Client: My target is a DUF488 domain-containing protein from Mesorhizobium. What is the site like?

Consultant: It consists mostly of loops, with a few helical residues, and mixes aromatic side chains with arginines and acidic groups.

Client: The target sequence is: MKIVTSSFFTKLPVEFAPISIARWAPQRFQGPTLRELTPGEWFRSIDVDEYRRRYLEQLDMLDPRETVRRIQDLAAGRAAALLCWERPRDGNFCHRGYVSAWLRDELGIDIYELGLDGCGHHHPKLPEAHRPGPTQPTLL

My starting minibinder, 65 residues long, is: QSLAEQIIERMAELRGKEMAERLRKSPAFREFIREGFEEGETLSEEQIDDYVFFFARMLKYEEQQ

Structure prediction before any mutation:
């Protein structure tokens, strides 16, 4: 099953089931919300390092296989799109980037921003400070 | 009072008048209000505060463009 990230404002191909992971979806949004992936009240932190620490703590309390099963159930046989407000190309970071990195680390799943390159720790919605630099070391 | 004005006023309370005026002048903010909210939509105080923080980050990234 395919999982991507996107925004509420990106036109989704019909084969994608929209699933909100935002604290608040647009009022006209009619899809489900996966609450365990929504950020907590700490999301109001200006400090990107504190934001990362708190969101990664939240993810660490989850079972990644159960999380994917929940996404599959909500998608009801379609590919899934995990949605937030931040636009794909606006430079804003979004917690959906950490979800991509987390599921890459835990399950080897490649989750891209729809229409863009990069997944996992190279996901374009990760803060630049939290992505690998231009050269990724190989540990052999 | 429009939803845009509610958010701008709350921005002034939480982040200061200069930040609120930057938000008022932001084309991206107007686009988010038009696309993300329906006319006459009512938001709770918690929602408004959450959006203020979202828009403060948006303005930060506009400075870096």
């Amino acid at each position: 099953m395919k999982i991507v990230t996107s925004s509420f404002f990106t036109k989704l191909p019909v084969e994608f089931a929209p699933i909100s992971i935002a604290r608040w979806a647009p009022q006209r949004f009619q899809g489900p919300t996966l609450r365990e992936l929504t950020p907590g009240e700490w999301f109001r932190s200006i400090d990107v390092d504190e934001y990362r620490r708190r969101y990664l703590e939240q993810l660490d309390m989850l079972d990644p296989r159960e999380t994917v099963r929940r996404i599959q159930d909500l998608a009801a046989g379609r590919a899934a799109a995990l949605l937030c407000w931040e636009r794909p190309r606006d430079g804003n970071f979004c917690h959906r980037g950490y979800v991509s990195a987390w599921l890459r680390d835990e399950l080897g799943i490649d989750i891209y921003e729809l229409g863009l390159d990069g997944c996992g720790h190279h996901h374009p919605k990760l803060p630049e400070a939290h992505r690998p630099g231009p050269t990724q070391p190989t540990l052999l | 009072q429009s939803l845009a004005e509610q958010i701008i006023e709350r921005m002034a309370e939480l982040r200061g008048k200069e930040m609120a005026e930057r938000l008022r002048k932001s084309p991206a903010f107007r686009e988010f209000i038009r696309e993300g909210f329906e006319e006459g939509e009512t938001l709770s105080e918690e929602q408004i505060d959450d959006y203020v923080f979202f828009f403060a980050r948006m303005l930060k990234y506009e400075e870096q463009q």

Consultant: Structures and outcomes here are computed, with each effect judged from a modelled interface and nothing measured in a lab. Swaps are always in the binder, and I label target residues as such. Initially, binder helix 4 lies across target W24, F43, R44, W85 and F93, while helix 3 meets target F9, R28 and R87.

Client: What does the first step, D50L/Y51I/R57F/M58Y, do?

Consultant: Predicted binding is far weaker, with no reliable placement of the binder. D50 normally forms salt bridges with target R23 and R44 and a hydrogen bond with target W24, while R57 bonds to the backbone of target F43. Leucine and phenylalanine side chains can do none of this, though the four swaps cannot be separated.

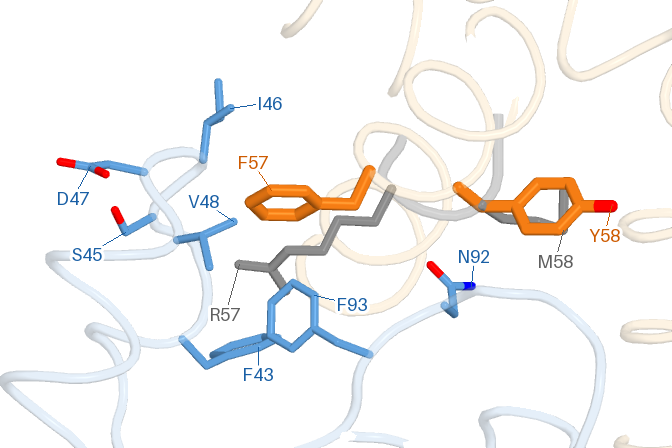
R57F/M58Y is laid onto the earlier pose near target F43, I46 and F93, with old side chains gray, new ones orange and target residues blue. Each close-up shows one of several predicted models, with close polar atoms joined by dashes; the text goes by what most predictions agree on, which may be fewer bonds.

Client: And F32I/F37H/E41K/D50H?

Consultant: It ranks far lower, and its pose is uncertain. Both phenylalanines that touch target W85 are replaced, E41 reverses charge beside target Q27, and position 50 loses the acid that pairs with two arginines. Any of these could contribute.

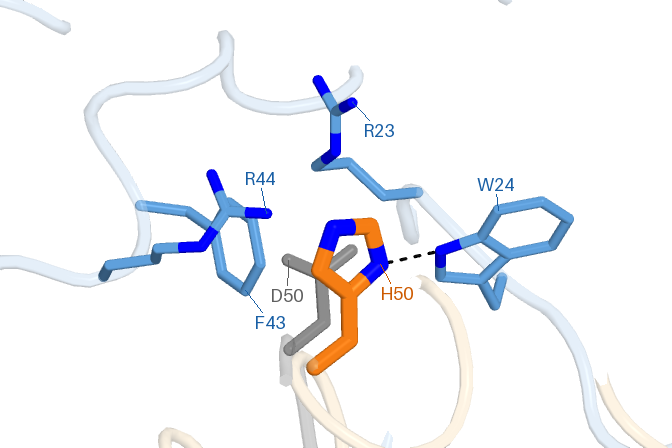
D50H is shown with target R23, W24, F43 and R44.

Client: What about F37A/E38R/D50H/F53I?

Consultant: This is predicted to bind much more weakly, again without a dependable pose. Besides losing D50, it removes rings that rest against target W85 and R44, and may bring a positive charge near target R28.

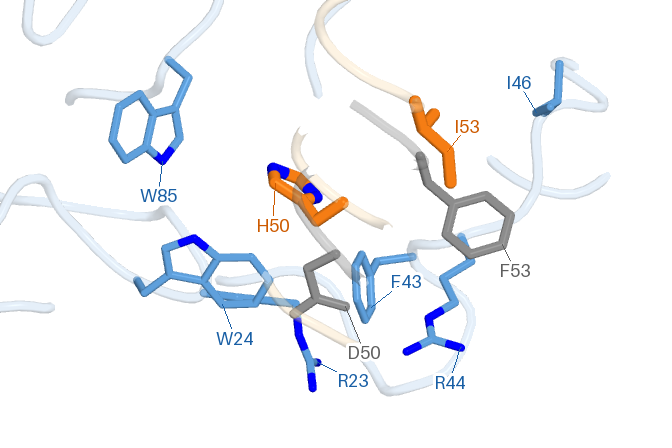
D50H/F53I appears beside target R23, W24 and R44.

Client: How does R15Y/Y51L/R57M/M58E fare?

Consultant: It ranks about level, so the start remains the current lead. Y15 keeps the contact with target I46, and position 51 shifts from target W85 to W24. M57 trades a hydrogen bond for packing along target I46 and D47, while E58 sits near the like charge of target D90. Gains and losses may cancel.

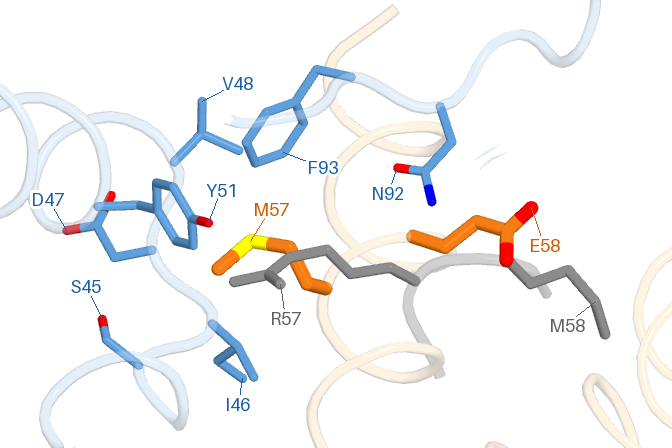
R57M/M58E is drawn with target I46, D47, N92 and F93.

Client: What happens with E9Q/F32I/E38P/T42V?

Consultant: Predicted binding is much weaker. I32 still touches target F9 and W85, P38 meets target Q27, and positions 9 and 42 make no lasting contact. That doesn't explain the drop, though proline might strain the binder's loop by restricting its backbone.

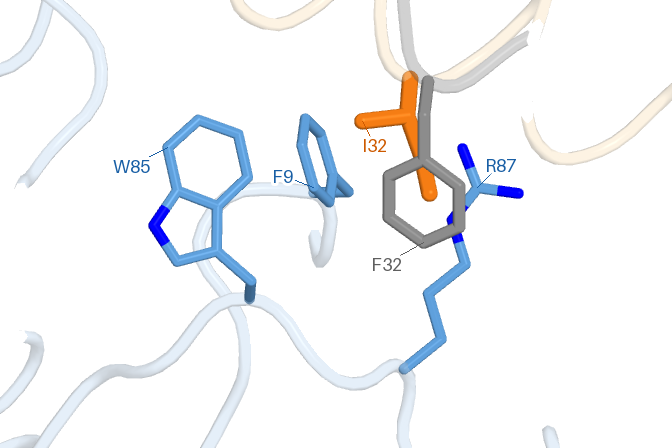
F32I sits among target F9, W85 and R87.

Client: And Y51F alone?

Consultant: It is predicted to bind more tightly and becomes the current lead. The ring stays against target W85, where shedding the hydroxyl may suit a nonpolar neighbour. Elsewhere, E31 gains a salt bridge to target R87 and R57 reaches target I46, while E35 loses a backbone hydrogen bond with target R28.

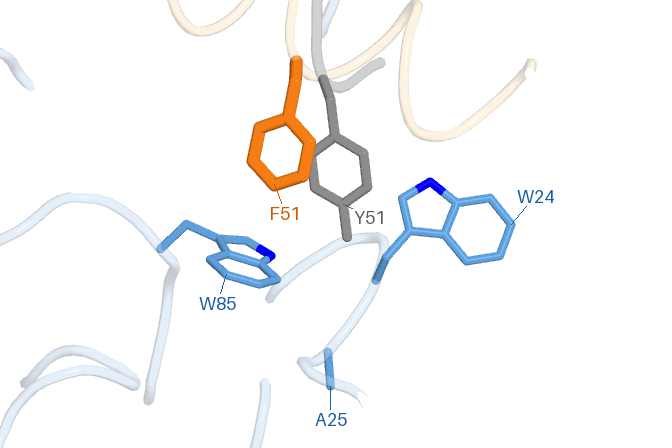
Y51F is shown beside target W24, A25 and W85.

Client: What does E38D do?

Consultant: Predicted binding is essentially unchanged, and the swap is set aside. The shorter acid gains a salt bridge to target R28 and E35 recovers its backbone bond, but E31 loses its bridge to target R87, perhaps an even trade.

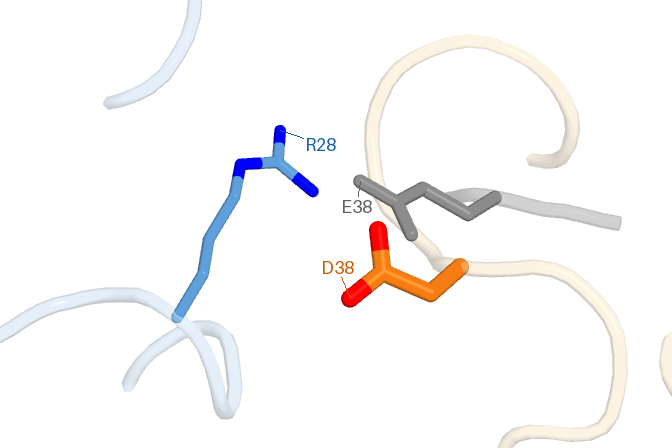
E38D appears with target R28.

Client: How about R57D?

Consultant: That is predicted to weaken binding. Arginine reaches the backbone of target F43 and S45 and lies along target I46, Y51 and F93. Aspartate only grazes target N92 and F93, so it is probably too short to fill this space.

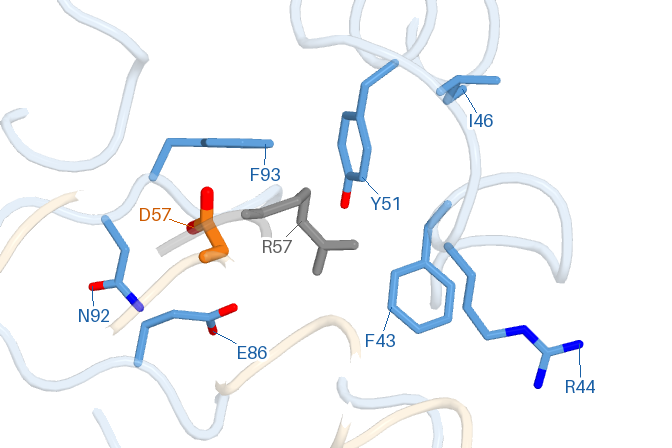
R57D is drawn with target F43, I46, Y51, N92 and F93.

Client: What comes of G36K/D50M/F51I/F53V?

Consultant: It ranks far below the current lead, with no trustworthy pose. Methionine cannot replace the salt bridges of D50, the rings facing target W85 and R44 are gone, and lysine replaces a glycine whose backbone bonds to target R28. No swap is isolated as the cause.

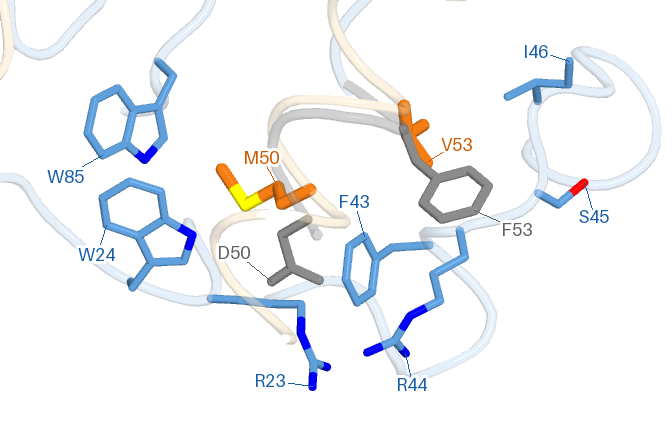
D50M/F53V is shown near target R23, W24, F43 and R44.

Client: And F51Y/F54R/R57L/Y61K?

Consultant: Predicted binding is far weaker, and the model cannot settle on a placement. F54 normally nestles against target F43, W85 and E86, and Y61 against target G91 and N92. Flexible positive side chains may replace those rings poorly, but the changes at 51 and 57 could also matter.

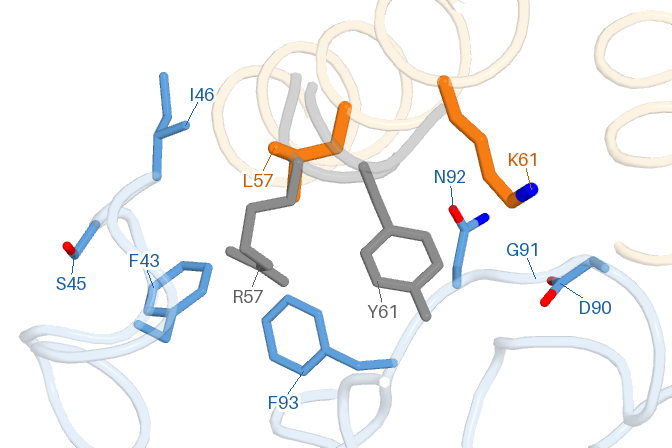
R57L/Y61K appears with target F43, I46, G91, N92 and F93.

Client: What does F32I do by itself?

Consultant: It ranks higher and joins Y51F in the current lead. Isoleucine keeps contact with target W85 and exchanges target F9 for R87. Meanwhile, K60 reaches target I46 and Y61 reaches target V48, suggesting that the smaller side chain lets the binder settle differently. The earlier drop with E9Q/F32I/E38P/T42V thus probably reflects the accompanying swaps or the different background.

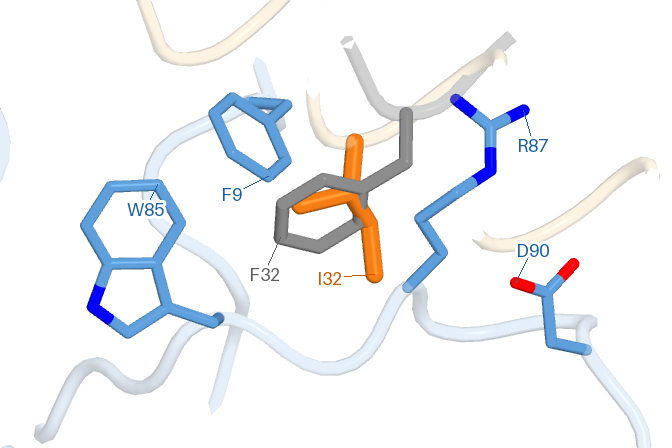
F32I is drawn with target F9, W85, R87 and D90.

Client: What about E9Q/A28E/E38D/E62Q?

Consultant: This step is predicted to strengthen binding, and all four swaps carry forward. Positions 28 and 62, previously making little or no contact, now hydrogen-bond to the backbone of target G91. D38 retains the salt bridge that E38 has by now formed with target R28, and Q9 stays off the interface. The new bonds are a plausible cause, though unproven.

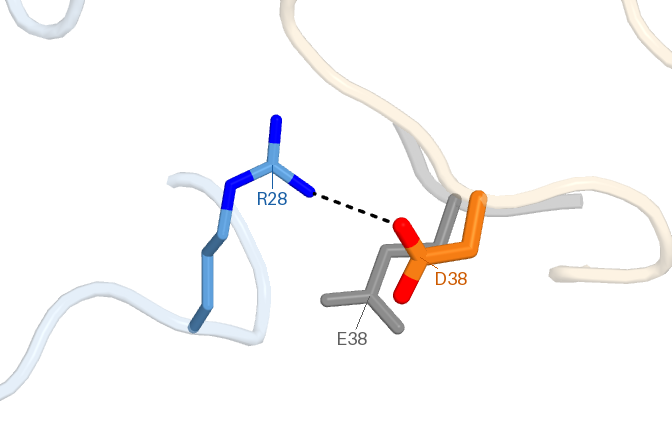
E38D is shown next to target R28.

Client: How does K60A fare?

Consultant: It is predicted to bind far more weakly, with no credible pose. Lysine lies against target D47 and forms a salt bridge with it, whereas alanine offers neither the reach nor the charge. As a lone swap, it points to an important role for this side chain.

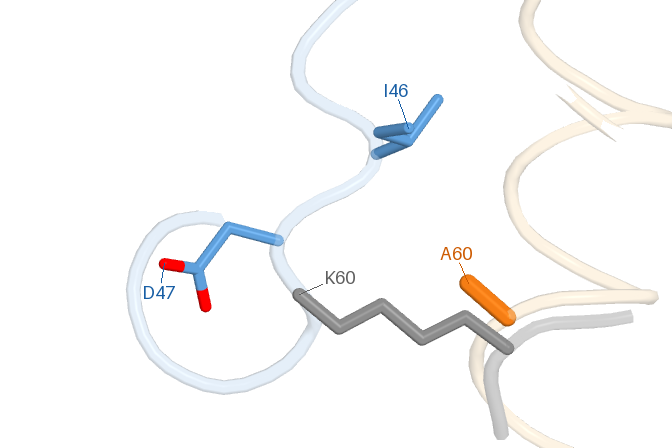
K60A appears beside target I46 and D47.

Client: And Q47W?

Consultant: The ranking hardly moves, so Q47 stays. Glutamine touches target W24, and tryptophan adds target A25, Q27 and W85. However, E35 loses its bridge to target R87, and contacts with target G91 slip, which may offset the extra packing.

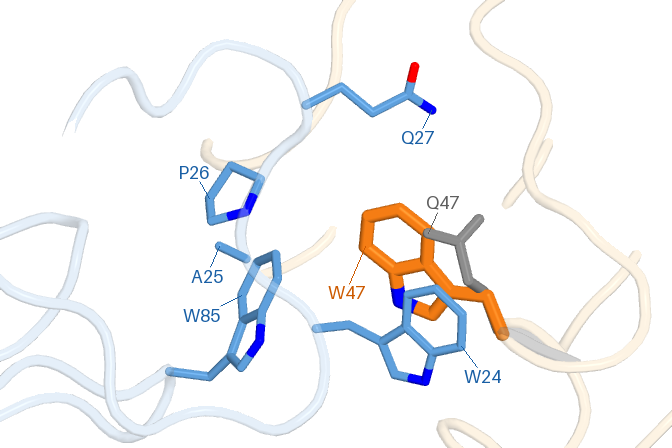
Q47W is drawn among target W24, A25, Q27 and W85.

Client: What happens with R15T?

Consultant: Predicted binding is about the same, and the current lead stands. Threonine gives up the contact with target I46, which seems dispensable. K60 also loses its salt bridge here, hinting that this bridge is not the lysine's whole contribution.

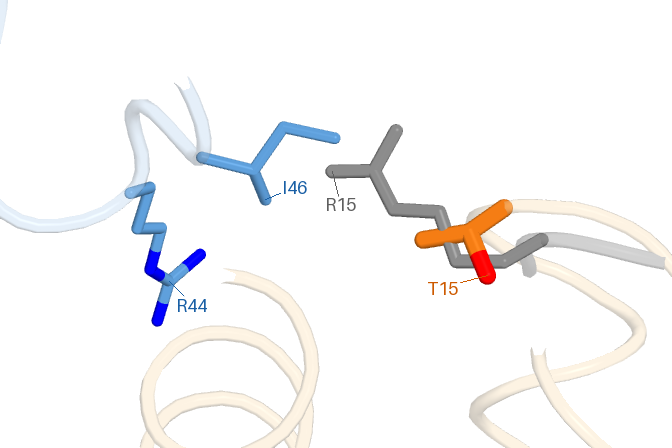
R15T is shown with target R44 and I46.

Client: What does F51I do?

Consultant: It ranks lower. Phenylalanine spans target W24 and W85, while isoleucine touches only W24. A flat ring seems better able to reach both tryptophans, although leucine here makes no net difference within an earlier group of swaps.

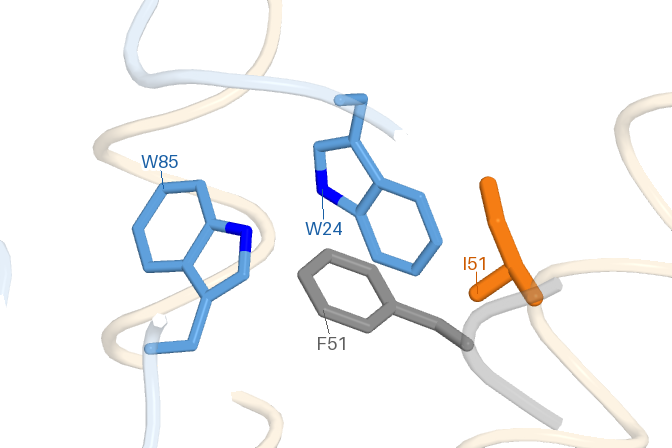
F51I appears with target W24 and W85.

Client: How about E31R/F37S/D49N/R57L?

Consultant: Predicted binding is much weaker. R31 puts a positive charge beside target R87, S37 loses target W24 and W85, and N49 drops a faint contact with target R44. L57 still touches target Y51 and F93 but lacks arginine's hydrogen bonds. Repulsion and lost contacts probably add up.

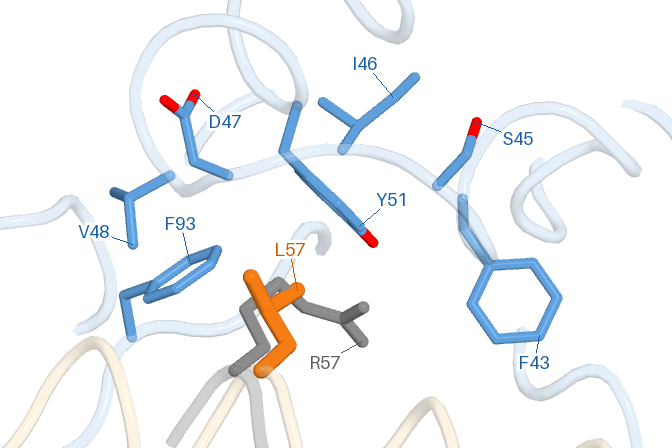
R57L is drawn near target F43, S45, V48, Y51 and F93.

Client: And E35W/D50E/R57M/Q62H?

Consultant: That ranks far lower. W35 loses the salt bridge to target R87, M57 loses the bonds to the target backbone, and H62 bonds to target N92 instead of G91. E50 still pairs with both arginines but lacks the hydrogen bond to target W24. Keeping that charge is not enough in this combination.

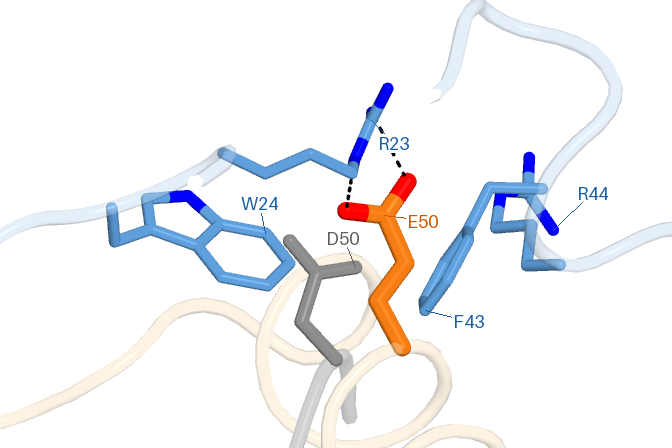
D50E is shown among target R23, W24, F43 and R44.

Client: What does F53L do?

Consultant: It leaves predicted binding roughly unchanged, and F53 is retained. Leucine rests against target R44 as phenylalanine does, suggesting that nonpolar bulk suffices there without a ring.

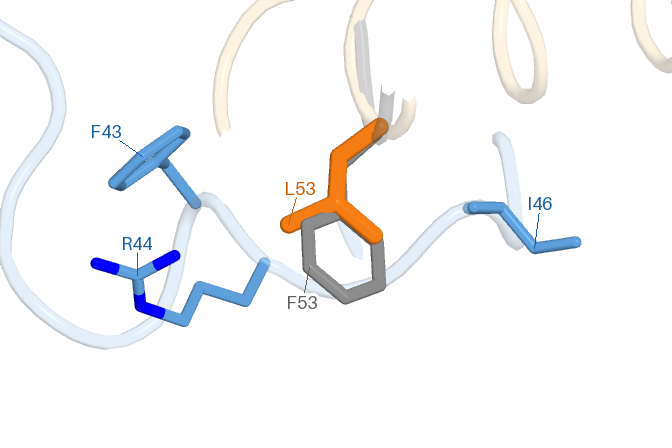
F53L appears beside target F43, R44 and I46.

Client: Which design is best overall?

Consultant: The one carrying E9Q/A28E/F32I/E38D/Y51F/E62Q, which ranks far above the start and has a confidently predicted interface. Its sequence is: QSLAEQIIQRMAELRGKEMAERLRKSPEFREIIREGFDEGETLSEEQIDDFVFFFARMLKYQEQQ

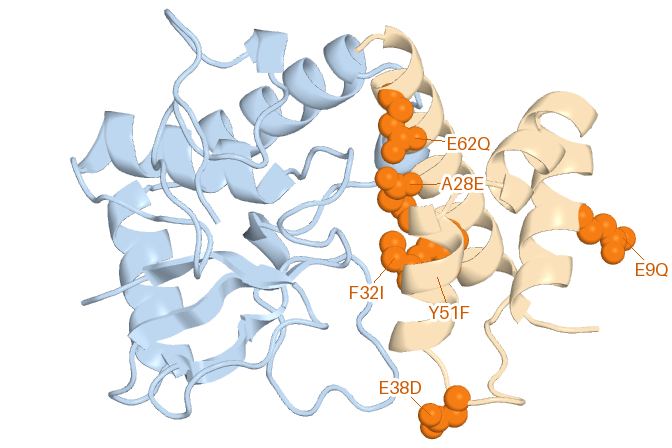
The whole final complex shows the target in pale blue and the binder in pale orange, with side chains that differ from the start as orange spheres.

Client: So what does this target want from a binder?

Consultant: The predictions favor an interface carried largely by helix 4. Single swaps support phenylalanine at 51 against target W24 and W85, a long hydrogen-bonding arginine at 57 reaching target F43 and S45, and lysine at 60 beside target D47. On helix 3, they favor isoleucine over phenylalanine at 32, next to target W85.

Grouped swaps give less certain support to aspartate at 50 for target R23 and R44, rings at 37, 54 and 61, acids at 31 and 35 near target R87, and polar side chains at 28 and 62 for the backbone of target G91. Positions 15, 47 and 53 tolerate the single swaps tried. The predictions argue against short side chains at 57 or 60 and against isoleucine at 51. More tentatively, they discourage removing the acid at 50, putting proline at 38, or facing the target's arginines with positive charge.